Designing a nanobody against D,D-heptose 1,7-bisphosphate phosphatase

The target is D,D-heptose 1,7-bisphosphate phosphatase from Pseudomonadota: MPDWMATHMKLLILDRDGVINEDSPDYIKSPDEWIPIAGSLEAMGELSRAGWSLVVATNQSGVARGYYDVQMLNRIHTRMYKAANEAGGHIDAVFFCPHGPEDGCDCRKPLPGMIIDIARRYHMQPTDCIMVGDSLRDLQAIAAAGGHPLLVRTGNGESTEAAGNLPAGTLVFDNLAAVARHLLTHEPMRSAPTAE

The starting nanobody, numbered sequentially along its chain: QVQLQESGGGSVQAGGSLKLSCAASGRDSKNLTMGWFRQAPGQDREFVATIYFNGSTNYADSVKGRFTISRDNAKNTGYLQMNSLKPEDTAVYYCAAGSRYSYLPLGNAGYWGQGTQVTVSS

All structures and binding outcomes here are computed predictions, and none comes from an experiment.

Trial 1. Problem: With the starting design as the reference, what does Y103I do in CDR3? Solution: It is predicted to be deleterious. Y103 lies against target L73, N74, H77, V94 and F96, hydrogen-bonds to N74 and pairs its backbone with V94. The variant has no reliable docked structure. Isoleucine's side chain cannot hydrogen-bond, which may matter here.

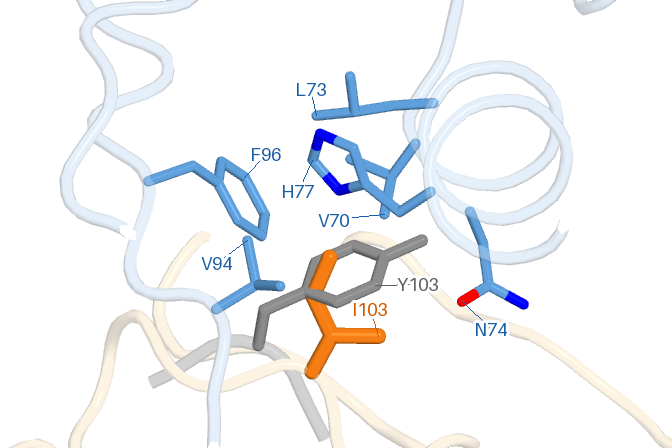
Y103I near target N74, H77, V94 and F96, with the old side chain gray, the new one orange and target residues blue. Each close-up shows one of several predicted models, with close polar atoms joined by dashes; a bond that most other predictions lack is treated as absent in the text.

Trial 2. Problem: How does N108V, later in CDR3, fare? Solution: The result is a predicted loss. N108 rests on target D92 and A93 and makes a backbone hydrogen bond to R121. The valine variant cannot be placed with confidence; perhaps a branched, nonpolar side chain suits this polar spot poorly.

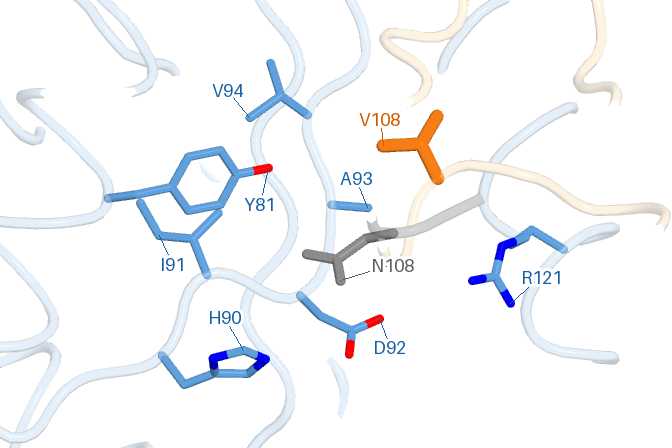
N108V near target D92, A93 and R121.

Trial 3. Problem: What follows from N54T/L106A/G110P, spanning CDR2 and CDR3? Solution: A predicted loss follows, and the starting design remains the reference. L106 covers target H77 and Y81, while N54 and G110 only graze target P98 and R121, respectively. Alanine offers less surface and proline restricts the backbone, but the binding mode is uncertain and no single substitution can be blamed.

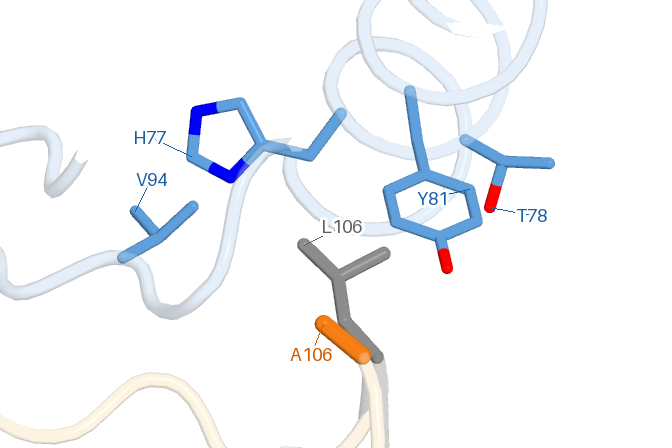
L106A laid onto the earlier design's pose, near target H77, T78, Y81 and V94.

Trial 4. Problem: What happens when N58A/Y101W/S102L changes CDR2 and CDR3? Solution: This brings a large predicted gain and becomes the reference. A58 keeps the contacts with target V70 and Q71. W101 retains backbone pairing with target F96, gives up the hydrogen bond to D106 and shifts from G113, M114 and D117 toward F96, P98 and H99. L102 presses on target F95, which serine only brushed. Elsewhere, binder R100 gains a salt bridge to target D117, and binder Y59 a backbone hydrogen bond to target Q71. Better coverage of the aromatic strand may help, though the credit is shared.

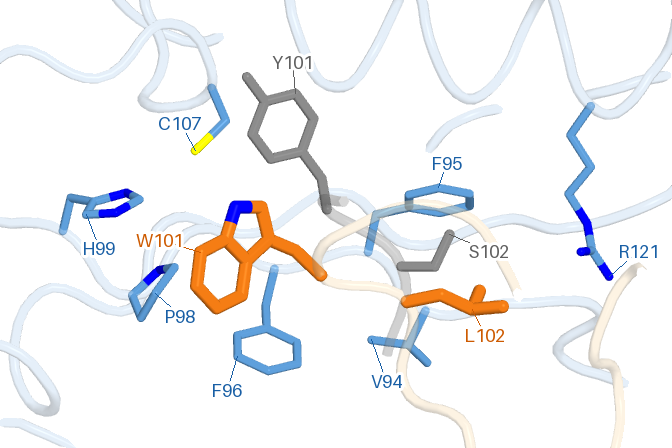
Y101W/S102L near target F95, F96, P98 and H99.

Trial 5. Problem: Does S99N in CDR3 change anything? Solution: It is predicted to be neutral and is not kept. Serine sits against target F95, whereas asparagine only skims F95 and D117. That serine contact seems dispensable.

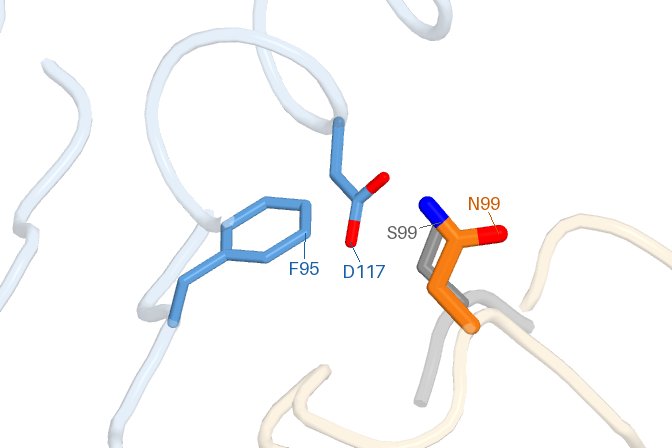
S99N near target F95 and D117.

Trial 6. Problem: What is the effect of Y103D? Solution: It is predicted to be beneficial and joins the reference. The tyrosine hydrogen-bonds to target T78 and the backbone of N74. Aspartate instead bonds to N74 and H77, touches F96 and preserves the backbone pairing with V94. Binder L106 also gains contact with target H77 and V94. A short polar group seems to fit the helix's polar side chains better than a long ring does.

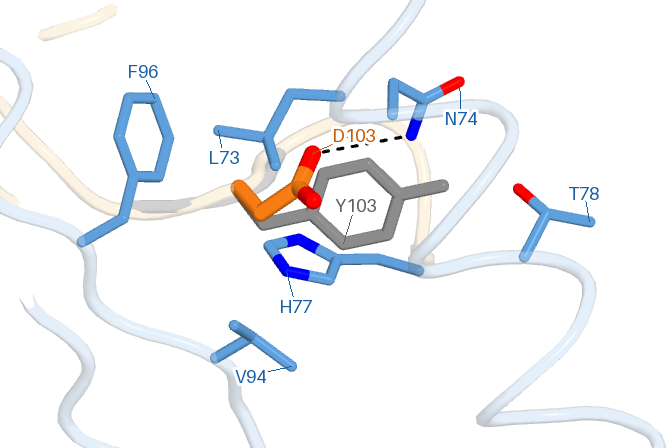
Y103D near target N74, H77, T78 and V94.

Trial 7. Problem: How does Y52F/D103V/A109L compare with the reference? Solution: It gives a large predicted loss. Y52 in CDR2 lies on target V70 and F96, and A109 in CDR3 hardly reaches target R121. No trustworthy complex emerges for the variant. Valine cannot make aspartate's side-chain hydrogen bonds, a plausible cause, although the other substitutions may contribute.

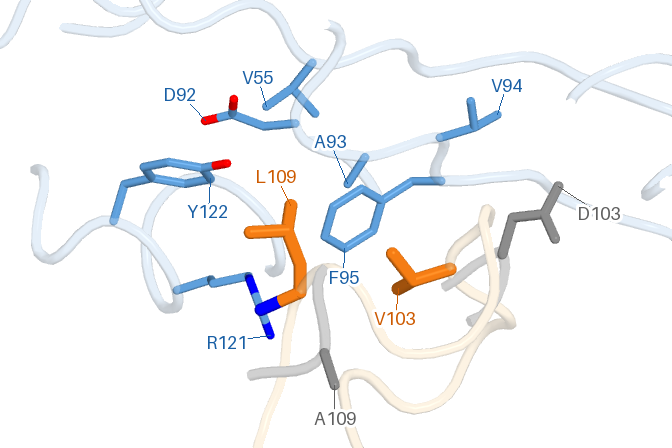
D103V/A109L near target V94, F95 and R121.

Trial 8. Problem: What comes of S56R/A58N in CDR2 combined with N108Y? Solution: The set is predicted to be strongly deleterious. R56 still meets target V70, and N58 touches both V70 and Q71. Y108 is left with faint contact to target D92 and R121, losing asparagine's hydrogen bonds to both, while binder W101 stops packing on target F96. These losses may explain the result, but their source is not isolated.

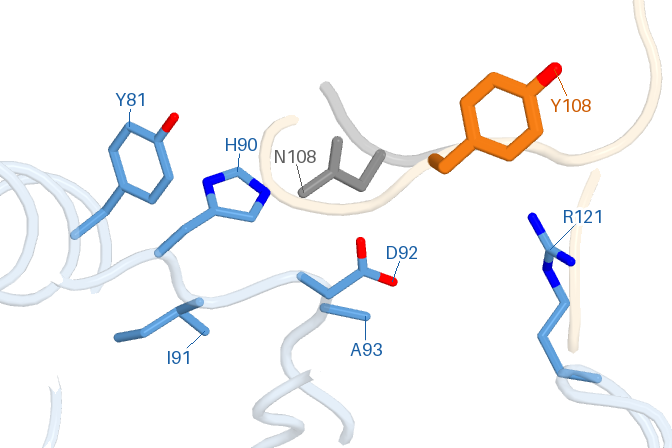
N108Y near target Y81, D92, A93 and R121.

Trial 9. Problem: What does L102S/D103L/G110D do within CDR3? Solution: The predicted loss is large. S102 still touches target F95, and D110 adds a salt bridge to target R121. L103 keeps the backbone pairing with target V94 but drops the hydrogen bonds to N74 and H77. The new charge pair apparently cannot offset what the set gives up.

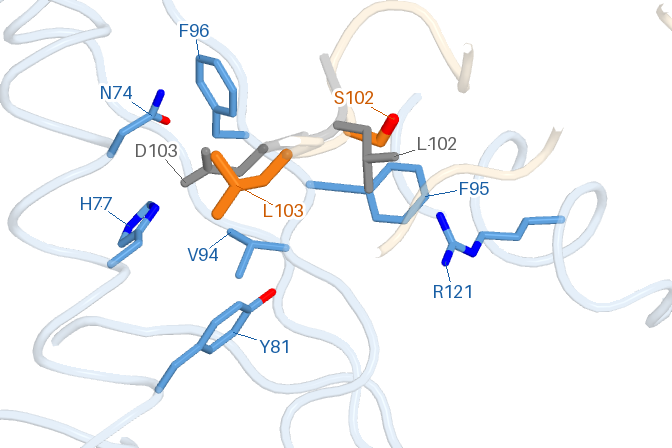
D103L/L102S near target N74, H77, V94 and F95.

Trial 10. Problem: How does CDR3 respond to S99P/D103P? Solution: A large predicted loss results, with no dependable docked model. In the reference, S99 touches target F95 and D103 pairs with the backbone of target V94. Proline lacks a backbone NH and could disrupt that pairing, though either substitution might distort the loop.

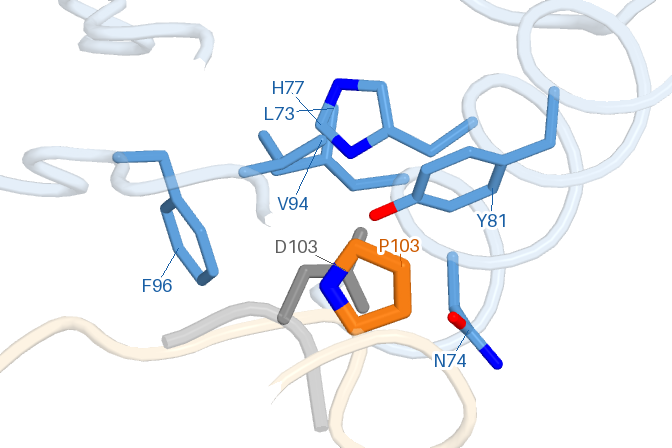
D103P near target N74, H77, V94 and F96.

Trial 11. Problem: What is the outcome of A58I/G110H? Solution: The pair is predicted to be strongly beneficial and forms the new reference. Alanine at this point touches only target Q71, while isoleucine also reaches V70. H110 lies against target R121, which glycine scarcely met. Both substitutions plausibly fill unused space at the edges of the interface, and their shares cannot be separated.

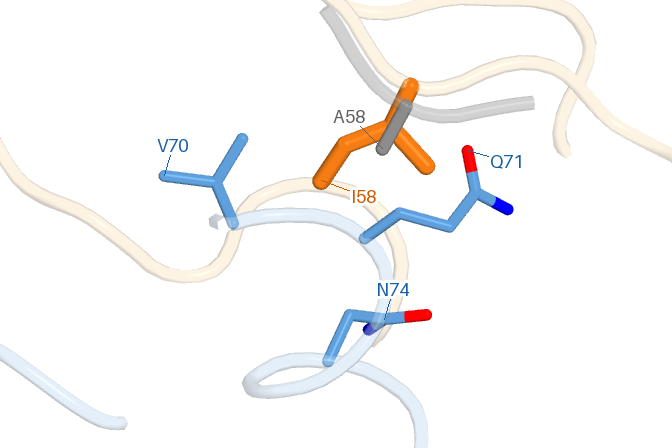
A58I near target V70, Q71 and N74.

Trial 12. Problem: How much does Y59E in CDR2 matter? Solution: The prediction is essentially unchanged, so the reference stands. The backbone hydrogen bond to target Q71 fades to a marginal contact, which suggests that it contributes little.

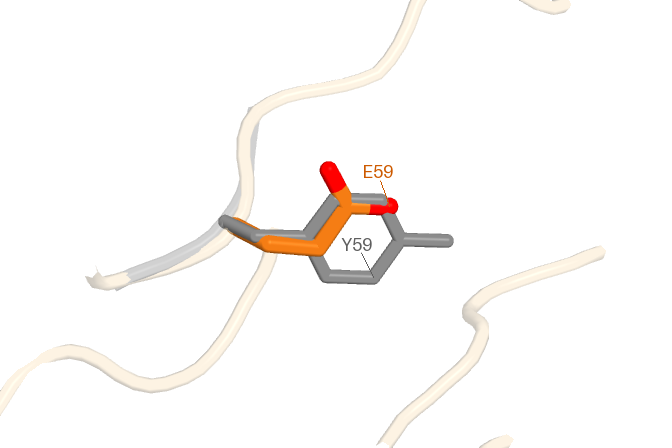
Y59E, with no target residue close enough to be drawn.

Trial 13. Problem: Where does I58R/D103E/L106I lead? Solution: It leads to a large predicted loss. R58 leaves target V70 and hydrogen-bonds to N74. E103 and I106 keep their predecessors' target partners, but binder P105 loses target N74 and binder Y59 its bond to target Q71. Arginine or the longer glutamate may crowd this helix, although the contacts do not settle the cause.

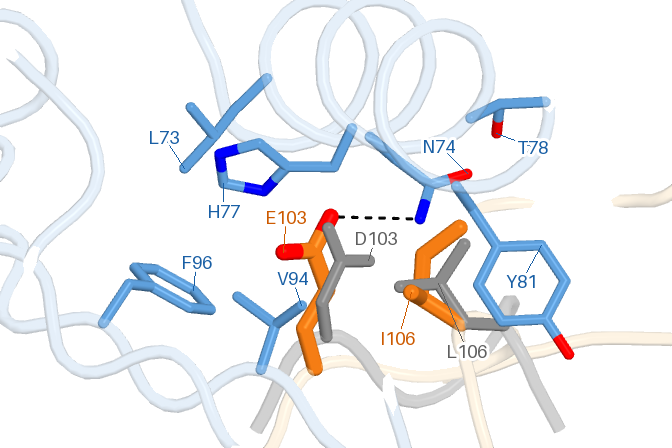
D103E/L106I near target N74, H77, T78 and Y81.

Trial 14. Problem: What about D28S in CDR1? Solution: It is predicted to be neutral and is set aside. Aspartate only grazes target R120, and serine has no lasting target contact, so this position appears peripheral.

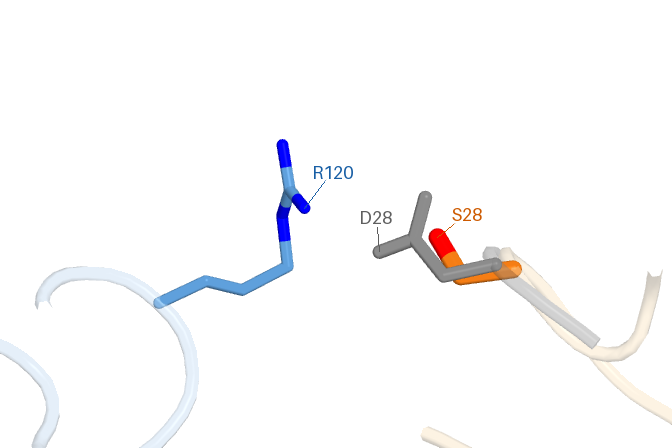
D28S near target R120.

Trial 15. Problem: What does P105L do in CDR3? Solution: This substitution alone causes a large predicted loss. Proline rests on target N74, whereas leucine moves to T78 and Y81. Binder D103 loses its packing on target N74 and H77 and its hydrogen bond to H77, despite a new salt bridge between binder D61 and target R75. Proline probably shapes the loop so that D103 meets the helix.

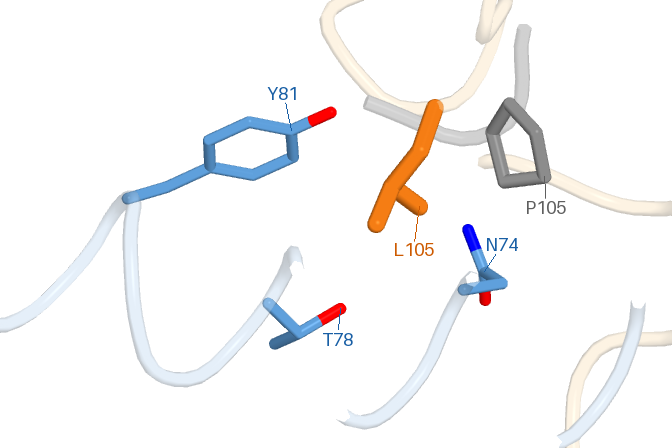
P105L near target N74, T78 and Y81.

Trial 16. Problem: How does D103R/N108F fare? Solution: The pair is predicted to be strongly deleterious, and its placement on the target is unresolved. Arginine puts a long, positive side chain where aspartate bonds to target N74 and H77. Phenylalanine puts a nonpolar ring where asparagine meets target A93 and R121. Either could be responsible.

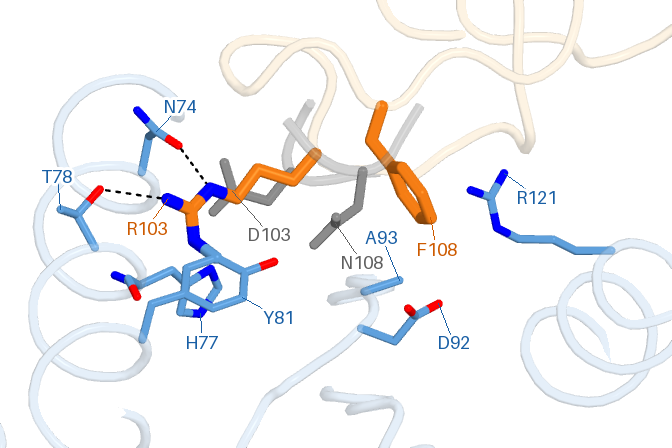
D103R/N108F near target N74, H77, A93 and R121.

Trial 17. Problem: What happens when D103N removes the charge? Solution: The change is predicted to be neutral, and aspartate stays. Asparagine preserves the hydrogen bonds to target N74 and H77 and the pairing with V94. Size and hydrogen bonding therefore seem more important than charge.

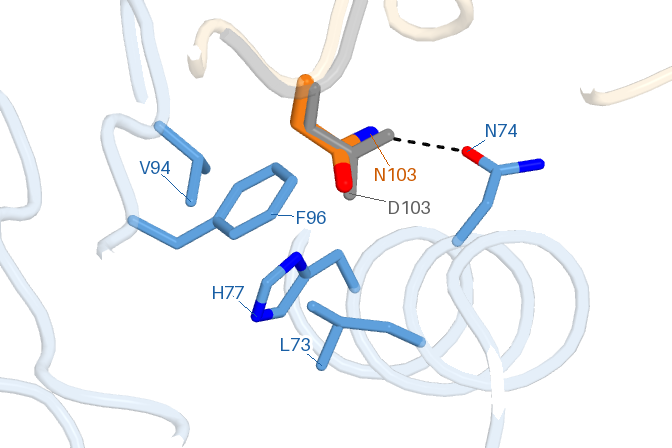
D103N near target N74, H77, V94 and F96.

Trial 18. Problem: What is the effect of N108H? Solution: There is no clear predicted gain or loss, and the reference is retained. Histidine keeps the contacts with target A93 and R121 and adds hydrogen bonds to Y81 and the backbone of D92. A modest polar ring appears tolerated, but the contacts do not explain why the extra bonds bring no benefit.

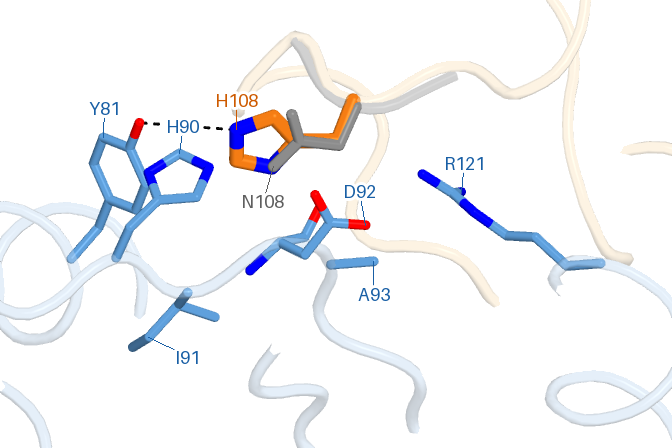
N108H near target Y81, D92, A93 and R121.

The best design overall comes from trial 11. It carries N58I/Y101W/S102L/Y103D/G110H, with a large predicted gain over the start and a confidently modelled interface.

Its sequence is: QVQLQESGGGSVQAGGSLKLSCAASGRDSKNLTMGWFRQAPGQDREFVATIYFNGSTIYADSVKGRFTISRDNAKNTGYLQMNSLKPEDTAVYYCAAGSRWLDLPLGNAHYWGQGTQVTVSS

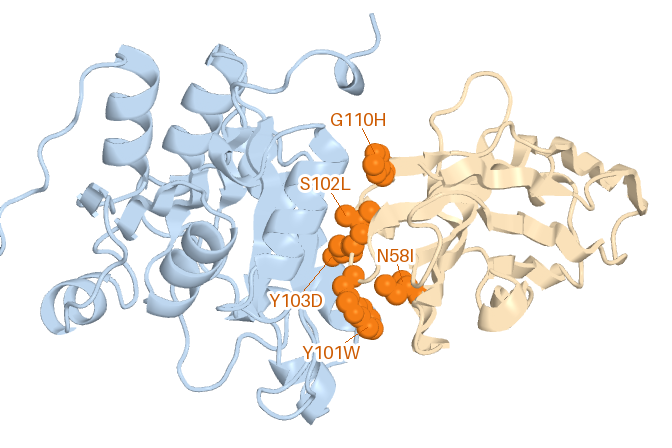
The final complex, with the target pale blue, the binder pale orange and side chains that differ from the start as orange spheres.

The predictions favor a CDR3 whose backbone at 101 and 103 pairs with target F96 and V94. Binder position 103 does best with a short polar side chain, aspartate or asparagine, bonding to target N74 and H77, apparently positioned by proline at 105. At binder position 108 they favor asparagine or histidine, beside target A93 and R121.

Around this core, the favored binder has W101 on target F96, P98 and H99, L102 on target F95, I58 on target V70 and Q71, and H110 on target R121, though each is supported only in combination. It also retains Y52 on target V70 and F96, L106 across target H77, T78 and Y81, and the salt bridges from R100 to target D106 and D117.

The predictions argue against isoleucine at binder position 103, valine at 108 and leucine at 105. With less certainty, since they appear only alongside other substitutions, they also disfavor valine, leucine, proline, glutamate or arginine at 103, and phenylalanine or tyrosine at 108.